# An antibody Fv against a bacterial recombinase domain

The target is a bacterial protein containing a resolvase/invertase-type recombinase catalytic domain. The site spans one face of a helix, the loop that follows it, and nearby strand and N-terminal residues.

Target sequence: MGKSKSYKPNQTRCIVYASGISAESSANRIEQYAYEHDMAVIDTVIGNGSGIGELEYYLNNDSIEAILLRSVNDISTDKKEVQRVIELALKHGISVNCEEMGFEPVTVNFEDDV

Starting Fv: VH: DVQLQESGPSLVKPSQTLSLTCSVTGDSVTRGKWSWIRKFPGNRLEYMGYVNRKGDAGYNPSLKSRISITRDTSKNQYYLDLNSVTTEDTATYYCANLPKGYWGQGTLVTVSA VL: DIVLTQSPATLSVTPGNSVSLSCRASQSVGNLLHWYQQKSHESPRLLIKFATRSESGIPSRFSGSGSGTDFTLSINSVETEDFGMYFCQQGYESIATFGGGTKLEIK

A model of the two together, with the target as the first chain:
Amino acid sequence: MGKSKSYKPNQTRCIVYASGISAESSANRIEQYAYEHDMAVIDTVIGNGSGIGELEYYLNNDSIEAILLRSVNDISTDKKEVQRVIELALKHGISVNCEEMGFEPVTVNFEDDV
Amino acid sequence: DVQLQESGPSLVKPSQTLSLTCSVTGDSVTRGKWSWIRKFPGNRLEYMGYVNRKGDAGYNPSLKSRISITRDTSKNQYYLDLNSVTTEDTATYYCANLPKGYWGQGTLVTVSA
Amino acid sequence: DIVLTQSPATLSVTPGNSVSLSCRASQSVGNLLHWYQQKSHESPRLLIKFATRSESGIPSRFSGSGSGTDFTLSINSVETEDFGMYFCQQGYESIATFGGGTKLEIK
Repeated sequence: MGKSKSYKPNQTRCIVYASGISAESSANRIEQYAYEHDMAVIDTVIGNGSGIGELEYYLNNDSIEAILLRSVNDISTDKKEVQRVIELALKHGISVNCEEMGFEPVTVNFEDDV
Repeated sequence: DVQLQESGPSLVKPSQTLSLTCSVTGDSVTRGKWSWIRKFPGNRLEYMGYVNRKGDAGYNPSLKSRISITRDTSKNQYYLDLNSVTTEDTATYYCANLPKGYWGQGTLVTVSA
Repeated sequence: DIVLTQSPATLSVTPGNSVSLSCRASQSVGNLLHWYQQKSHESPRLLIKFATRSESGIPSRFSGSGSGTDFTLSINSVETEDFGMYFCQQGYESIATFGGGTKLEIK
């Protein structure tokens, strides 16, 4: 069995999440970003109806440290579902990093929501 | 490369505690969900439980309070303790990280008087 | 508890022929169903994740289908190295469960 992918010890482990018409091009661009920053892409999840479940699988199994995506709006058209996924990631200590924000971690401001 | 290696006794007497060690190289036990899985004679697999990134453990209800899974981050190891074993606990024991597809080679433990 | 029922328990096949292995879940697991192969004296090997997605390095003759409660692993043109045990595993709950397995053997 040949090795198709090898991870270095202590690389930041991430999931690339992409959805919509441009999902493939977004995924490729974001994977390249991860490679250039010495991150290990554990999986690339395409959000075409079942992608949130796959994302939650990785979140609940503590297999990653970061989610990389173009925009949090690519997670779901339902803003409550977007918020739930982000809160789940933060509960597990997993950053959500958006390309449109320069891959800065997204934060949830609970005080502003009151 | 990531390697998981089980170690411990191959023979345990009934009523004793089965204690196994998983040594992890190439990855950290503080990163991910690290599991114990066993295969009985007759090829049935049973997921026993895990220890996660925070050090929290979760267990298969069928093992009730007999099981303990812990870790030592300084040695990069995690452990299985299974109390009060019977001959029905004879199995090949694997350490594993299922989301990443990592499995140890397995260790056969026989429970016999 | 989510019970995974695999059928048949044993499949005898001549190399070159195609087979399908079934896994049925007692409740919906969405697409959180994974397939493993275990050959004699080896550790399990992940073949298919999320019902349909082949793991890197897995031959294209392996494919998965299904969602919810009914899942199928297909092997087109079985090769001699494919004989062994096949297990499904649900990833829906924090405590996984495995199916009882299907033994693929030479006819």

All structures and outcomes here are computed predictions, and none has been tested experimentally. Binder residues are labelled VH or VL, and numbering runs sequentially along each chain, without an antibody numbering scheme. Each mutant is made from the best design so far, the incumbent, and compared with it.

## CDR-H1 and the neighbouring loops

The first mutant is VH p.Asp27Tyr/p.Gly32Ser/VL p.Ser56Asn. In CDR-H1, VH Asp27 forms a salt bridge with target Arg13, and VH Gly32 shares a backbone-to-backbone hydrogen bond with target Asp62. VL Ser56, in CDR-L2, has no stable contact. When binding is modelled, these substitutions hurt it badly, and the starting design stays. The mutant cannot be placed reliably on the target. Losing the charge pair or crowding the backbone bond could each be responsible.

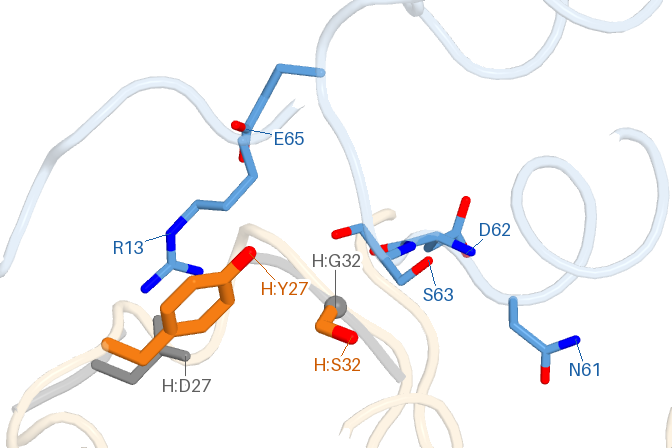
VH p.Asp27Tyr/p.Gly32Ser overlaid on the incumbent's pose, with old side chains in gray, new ones in orange, and target residues including Arg13 and Asp62 in blue. The close-ups each come from a single predicted structure, whose polar contacts are dashed; some don't hold up in repeat predictions, and the text doesn't count them.

Next comes VH p.Pro99Tyr/p.Lys100Thr/VL p.Phe50Asn. In CDR-H3, VH Pro99 rests against target Tyr57 and Asn61, while VH Lys100 touches target Ser63 near the like charge of Arg13. VL Phe50, in CDR-L2, lies across Glu54, Tyr57 and Tyr58 of the target helix. The takeaway is that predicted binding deteriorates sharply, so the set is dropped. No dependable complex emerges. Packing against the helix is plausibly disrupted, though no single substitution can be blamed.

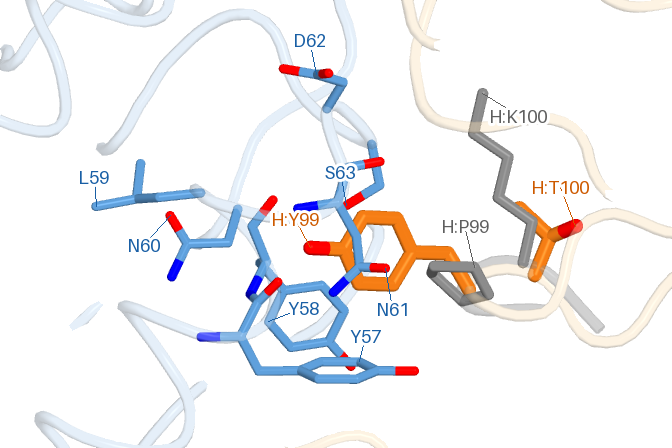
VH p.Pro99Tyr/p.Lys100Thr overlaid on the incumbent's pose beside target Tyr57, Asn61 and Ser63.

VH p.Asp27Tyr/p.Tyr102Ile/VL p.Ser56Asn again replaces the salt-bridge partner of target Arg13 and the contact-free VL serine. It also changes VH Tyr102, a CDR-H3 residue that only grazes target Tyr7. Status: predicted affinity greatly diminished versus the incumbent, which stays. The binding mode is uncertain. VH Gly32 is intact this time, so suspicion falls on the lost salt bridge, although that change is not isolated.

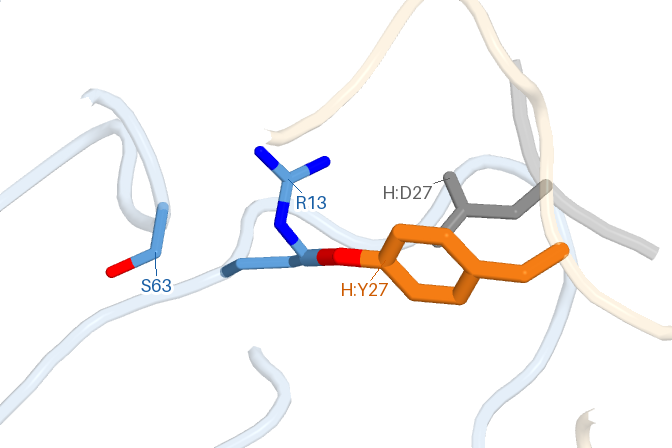
VH p.Asp27Tyr with target Arg13 and Ser63.

In VH p.Lys33Glu/p.Asn52Gln/VL p.Phe50Gly, the charge is reversed at VH Lys33, which leans on and hydrogen-bonds to target Asn61. VH Asn52, in CDR-H2, only brushes target Asp62, and VL Phe50 covers the helix. This mutant is expected to bind far less avidly than the incumbent and is set aside. It has no well-defined placement. Glycine would leave the helix uncovered, and the new glutamate might be repelled by target Asp62, but these effects cannot be separated.

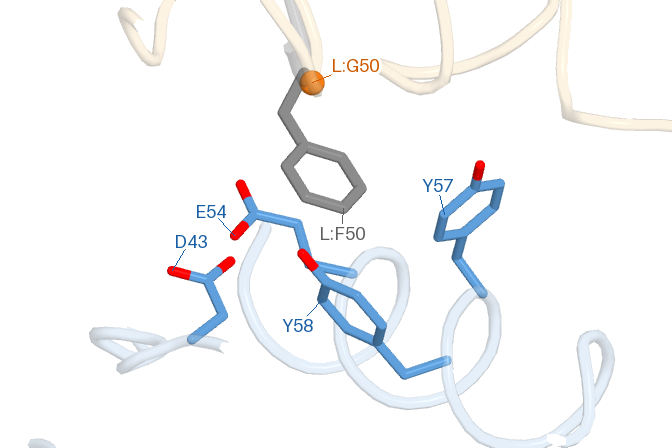
VL p.Phe50Gly overlaid on the incumbent's pose beside target Glu54, Tyr57 and Tyr58.

VH p.Arg31Ser changes a single CDR-H1 residue. The arginine touches target Asn10, hydrogen-bonds to the backbone of target Gln11 and forms a salt bridge with target Glu65, while lying near the positive target Arg13. With serine in place, computed binding is much weaker than for the incumbent, so arginine stays. No new contacts can be assigned with confidence. Serine is short and neutral, and the lost interactions probably outweigh any relief from charge repulsion.

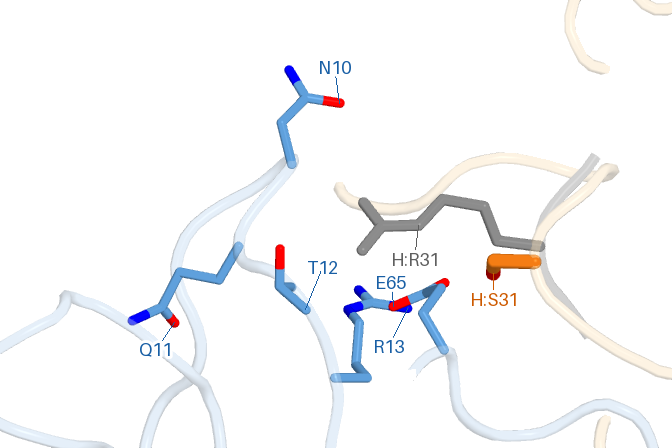
VH p.Arg31Ser overlaid on the incumbent's pose beside target Asn10, Gln11, Arg13 and Glu65.

## The target helix and the Asp62 loop

VH p.Arg53Ser/p.Pro99Ser/VL p.Tyr92Gly involves three loops. VH Arg53, in CDR-H2, lies against target Asp62 and His92 and hydrogen-bonds to the latter's backbone. VH Pro99 meets target Tyr57 and Asn61, and VL Tyr92, in CDR-L3, has no consistent contact. If these substitutions go ahead, the incumbent is predicted to be outperformed as a binder. All three are carried forward.

VH Ser53 gives up target His92 but stays against target Asp62, hydrogen-bonding to it through both backbone and side chain. VH Ser99 keeps the proline's packing partners and adds a hydrogen bond to target Ser63. VL Gly92 makes no steady contact, while VH Lys100 now rests against target Arg13. Small hydroxyl side chains seem to suit this polar loop, but the credit belongs to the whole set.

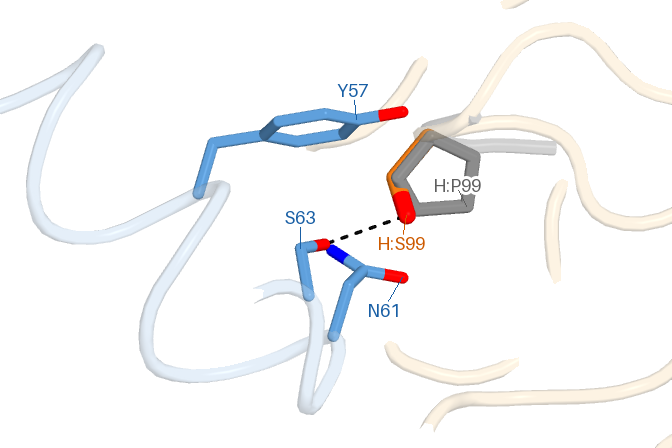
VH p.Pro99Ser with target Tyr57, Asn61 and Ser63.

VL p.Phe50Tyr adds a hydroxyl to the ring lying on target Glu54, Tyr57 and Tyr58. Binding is evaluated computationally, and the substitution hurts it severely, so phenylalanine stays. There is no trustworthy bound structure to show why. The site may lack room for the hydroxyl, or may bury it without a hydrogen-bond partner.

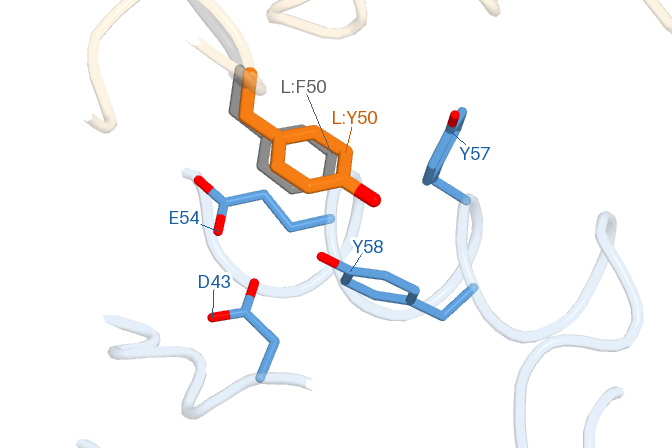
VL p.Phe50Tyr overlaid on the incumbent's pose beside target Asp43, Glu54, Tyr57 and Tyr58.

VH p.Ser99Asn puts an amide in place of the serine that touches target Tyr57 and Asn61 and bonds to target Ser63. Here the takeaway is a steep deterioration in predicted binding, and serine is kept. The asparagine contacts all three residues and hydrogen-bonds to target Tyr57 and Ser63. However, the Fv shifts, and packing is lost between VH Ser53 and target Asp62 and between VL Leu32 and target Tyr57. The larger side chain apparently gains local contacts at the expense of the overall fit.

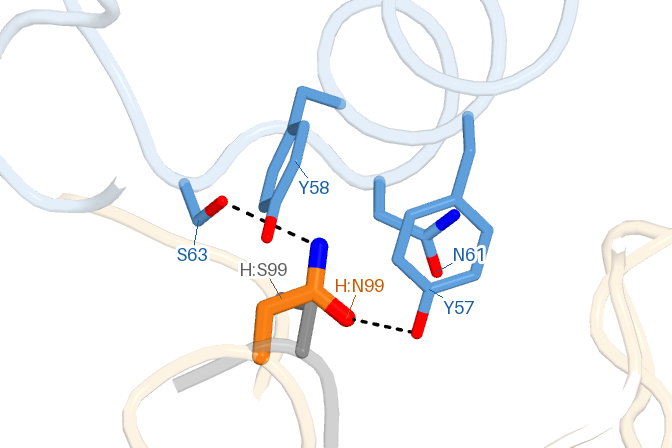
VH p.Ser99Asn with target Tyr57, Tyr58, Asn61 and Ser63.

VL p.Leu32Ser shortens a CDR-L1 side chain that sits against target Tyr57. Status: predicted affinity roughly retained, and the incumbent stays. The serine has no steady contact. Elsewhere, VH Tyr102 gains packing with target Tyr7 and a hydrogen bond to target Arg13, while VH Arg31 lets go of target Asn10 and Gln11. Either the leucine contributes little or these changes offset one another.

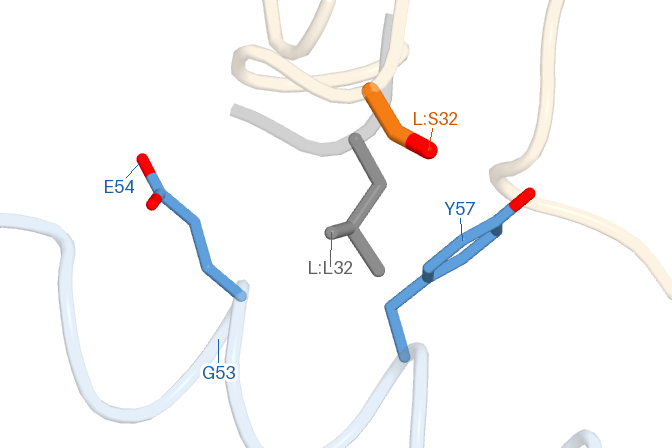
VL p.Leu32Ser with target Gly53, Glu54 and Tyr57.

VL p.Phe50Gln exchanges the ring on target Glu54, Tyr57 and Tyr58 for a flexible amide. This mutant is expected to bind far less avidly than the incumbent and is not kept. Its position on the target is unresolved. Glutamine can form hydrogen bonds, but it probably cannot replace a flat, nonpolar surface against the target's tyrosines.

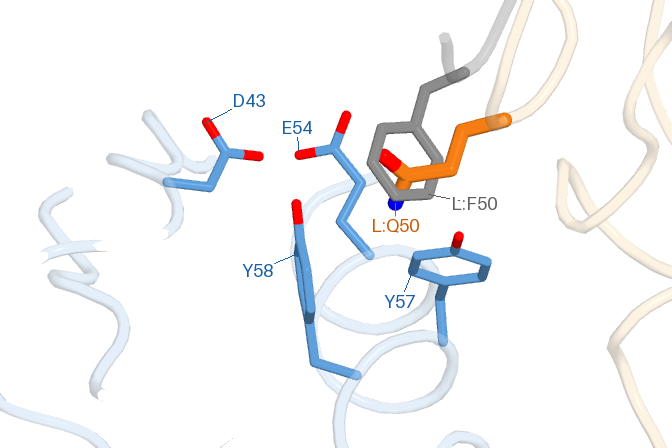
VL p.Phe50Gln with target Asp43, Glu54, Tyr57 and Tyr58.

## CDR-H1 between target Arg13 and Asp62

VH p.Gly32Arg introduces a long, charged side chain where the binder's backbone hydrogen-bonds to that of target Asp62. With arginine in place, modelled binding is much weaker than for the incumbent, and glycine stays. No convincing complex forms. Such a close backbone approach may depend on glycine's small size or flexibility, which would also fit the earlier mutant with serine here.

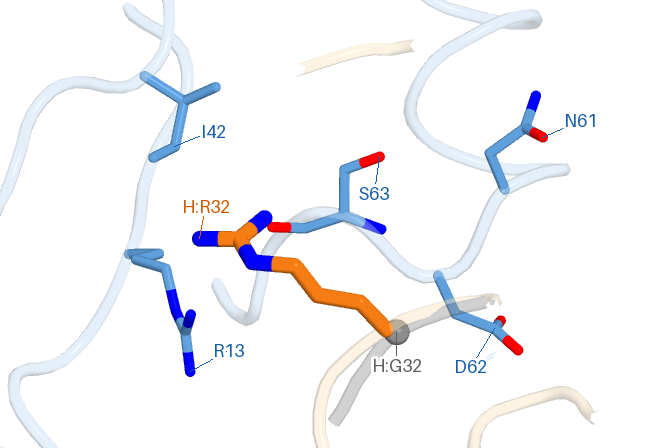
VH p.Gly32Arg overlaid on the incumbent's pose beside target Arg13, Asn61, Asp62 and Ser63.

VH p.Arg31Ala leaves a methyl group in place of the arginine. In the incumbent, that arginine bonds to the backbones of target Asn10 and Gln11, lies against target Asn10, Arg13 and Glu65, and pairs with the glutamate's charge. If this goes ahead, the incumbent is predicted to remain the better binder, so it stays. The alanine only skims target Arg13, the Fv moves, and VH Lys100 loses its packing on that same residue. The loss is less severe than with serine, though on a different background, and both results suggest that arginine's reach and charge matter.

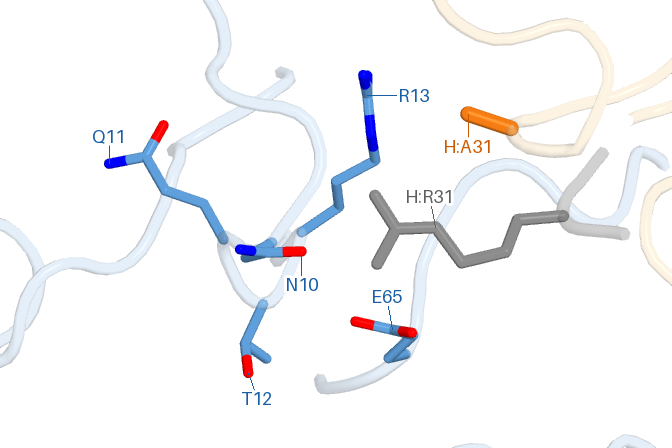
VH p.Arg31Ala with target Asn10, Gln11, Arg13 and Glu65.

VH p.Arg31Tyr/p.Ser99Ile/VL p.Phe50Pro replaces the arginine paired with target Glu65, the serine bonded to target Ser63 and the ring on the target helix. When binding is modelled, the combination hurts it greatly and is discarded. No reliable arrangement is found. Each position has already been sensitive to a single substitution, so any or all could contribute.

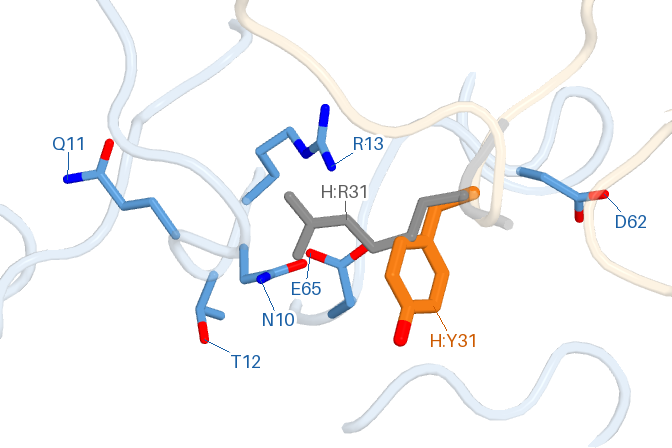
VH p.Arg31Tyr overlaid on the incumbent's pose beside target Asn10, Gln11, Arg13 and Glu65.

## CDR-H3 and the edge of CDR-L2

VH p.Lys100Leu puts a nonpolar side chain where lysine lies against target Ser63 and the positively charged target Arg13. The takeaway is that predicted binding improves, and this mutant becomes the incumbent. Leucine keeps both contacts and also reaches target Ile42. VH Arg31 loses its bond to the target Asn10 backbone, and VL Leu32 comes off target Tyr57. Removing charge repulsion while adding hydrophobic packing probably more than covers those losses.

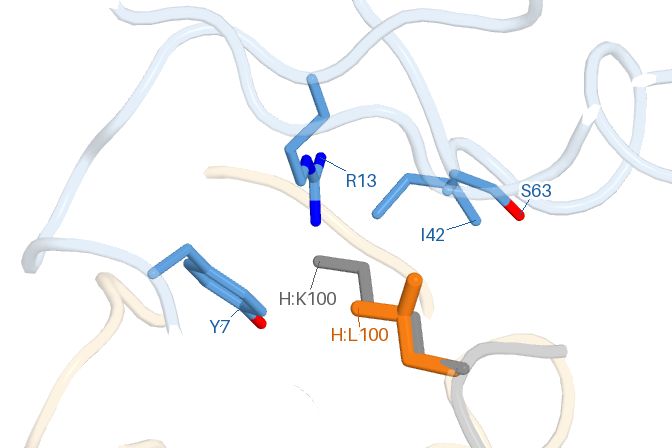
VH p.Lys100Leu with target Tyr7, Arg13, Ile42 and Ser63.

VL p.Ser56Glu adds a negative charge at a CDR-L2 position with no stable target contact. Status: predicted affinity about the same as the incumbent's, and the substitution is not adopted. Glutamate finds no lasting partner either, presumably because it remains in solvent.

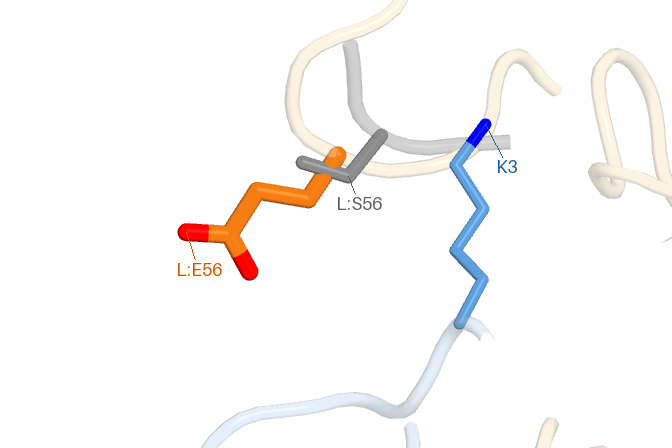
VL p.Ser56Glu with target Lys3.

## The whole interface

The best design overall is VH p.Arg53Ser/p.Pro99Ser/p.Lys100Leu/VL p.Tyr92Gly. It is predicted to bind far better than the starting Fv, and its interface is modelled with confidence.

Final Fv: VH: DVQLQESGPSLVKPSQTLSLTCSVTGDSVTRGKWSWIRKFPGNRLEYMGYVNSKGDAGYNPSLKSRISITRDTSKNQYYLDLNSVTTEDTATYYCANLSLGYWGQGTLVTVSA VL: DIVLTQSPATLSVTPGNSVSLSCRASQSVGNLLHWYQQKSHESPRLLIKFATRSESGIPSRFSGSGSGTDFTLSINSVETEDFGMYFCQQGGESIATFGGGTKLEIK

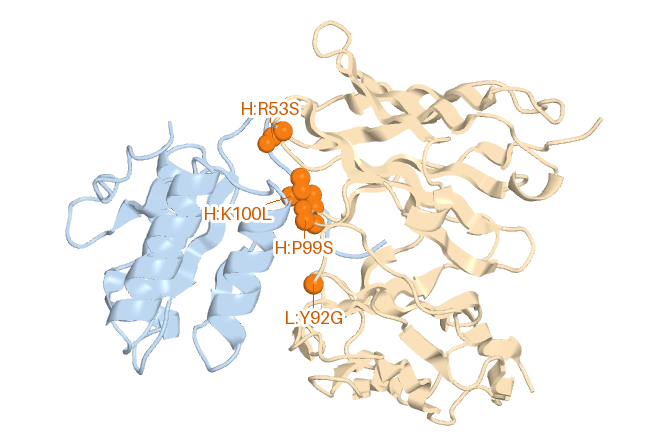
The final complex, with the target in pale blue, the binder in pale orange and the side chains that differ from the start as orange spheres.

On the target helix, the predictions favor phenylalanine at VL 50, where neither tyrosine nor glutamine can stand in. Beside it, VL Lys49 pairs with target Asp43, and VL Arg53 with target Asp43 and Glu54, although no mutant tests these salt bridges.

From target Asn61 to Ser63, they favor small residues: glycine at VH 32, serine at VH 99 and, on the evidence of a combined mutant only, serine at VH 53. VH Lys33 also bonds to this stretch, but is never changed alone.

Around target Arg13, they favor leucine over lysine at VH 100, probably an acidic residue at VH 27, and arginine at VH 31. A positive charge here appears worthwhile when it has a partner of its own, as VH Arg31 does in target Glu65.

VL 32 and VL 56 tolerate the single substitutions tried, with no predicted gain. The changes the predictions disfavor are shortening VH Arg31, replacing VL Phe50, and adding bulk at VH 32 or VH 99, even when the larger side chain offers another hydrogen bond.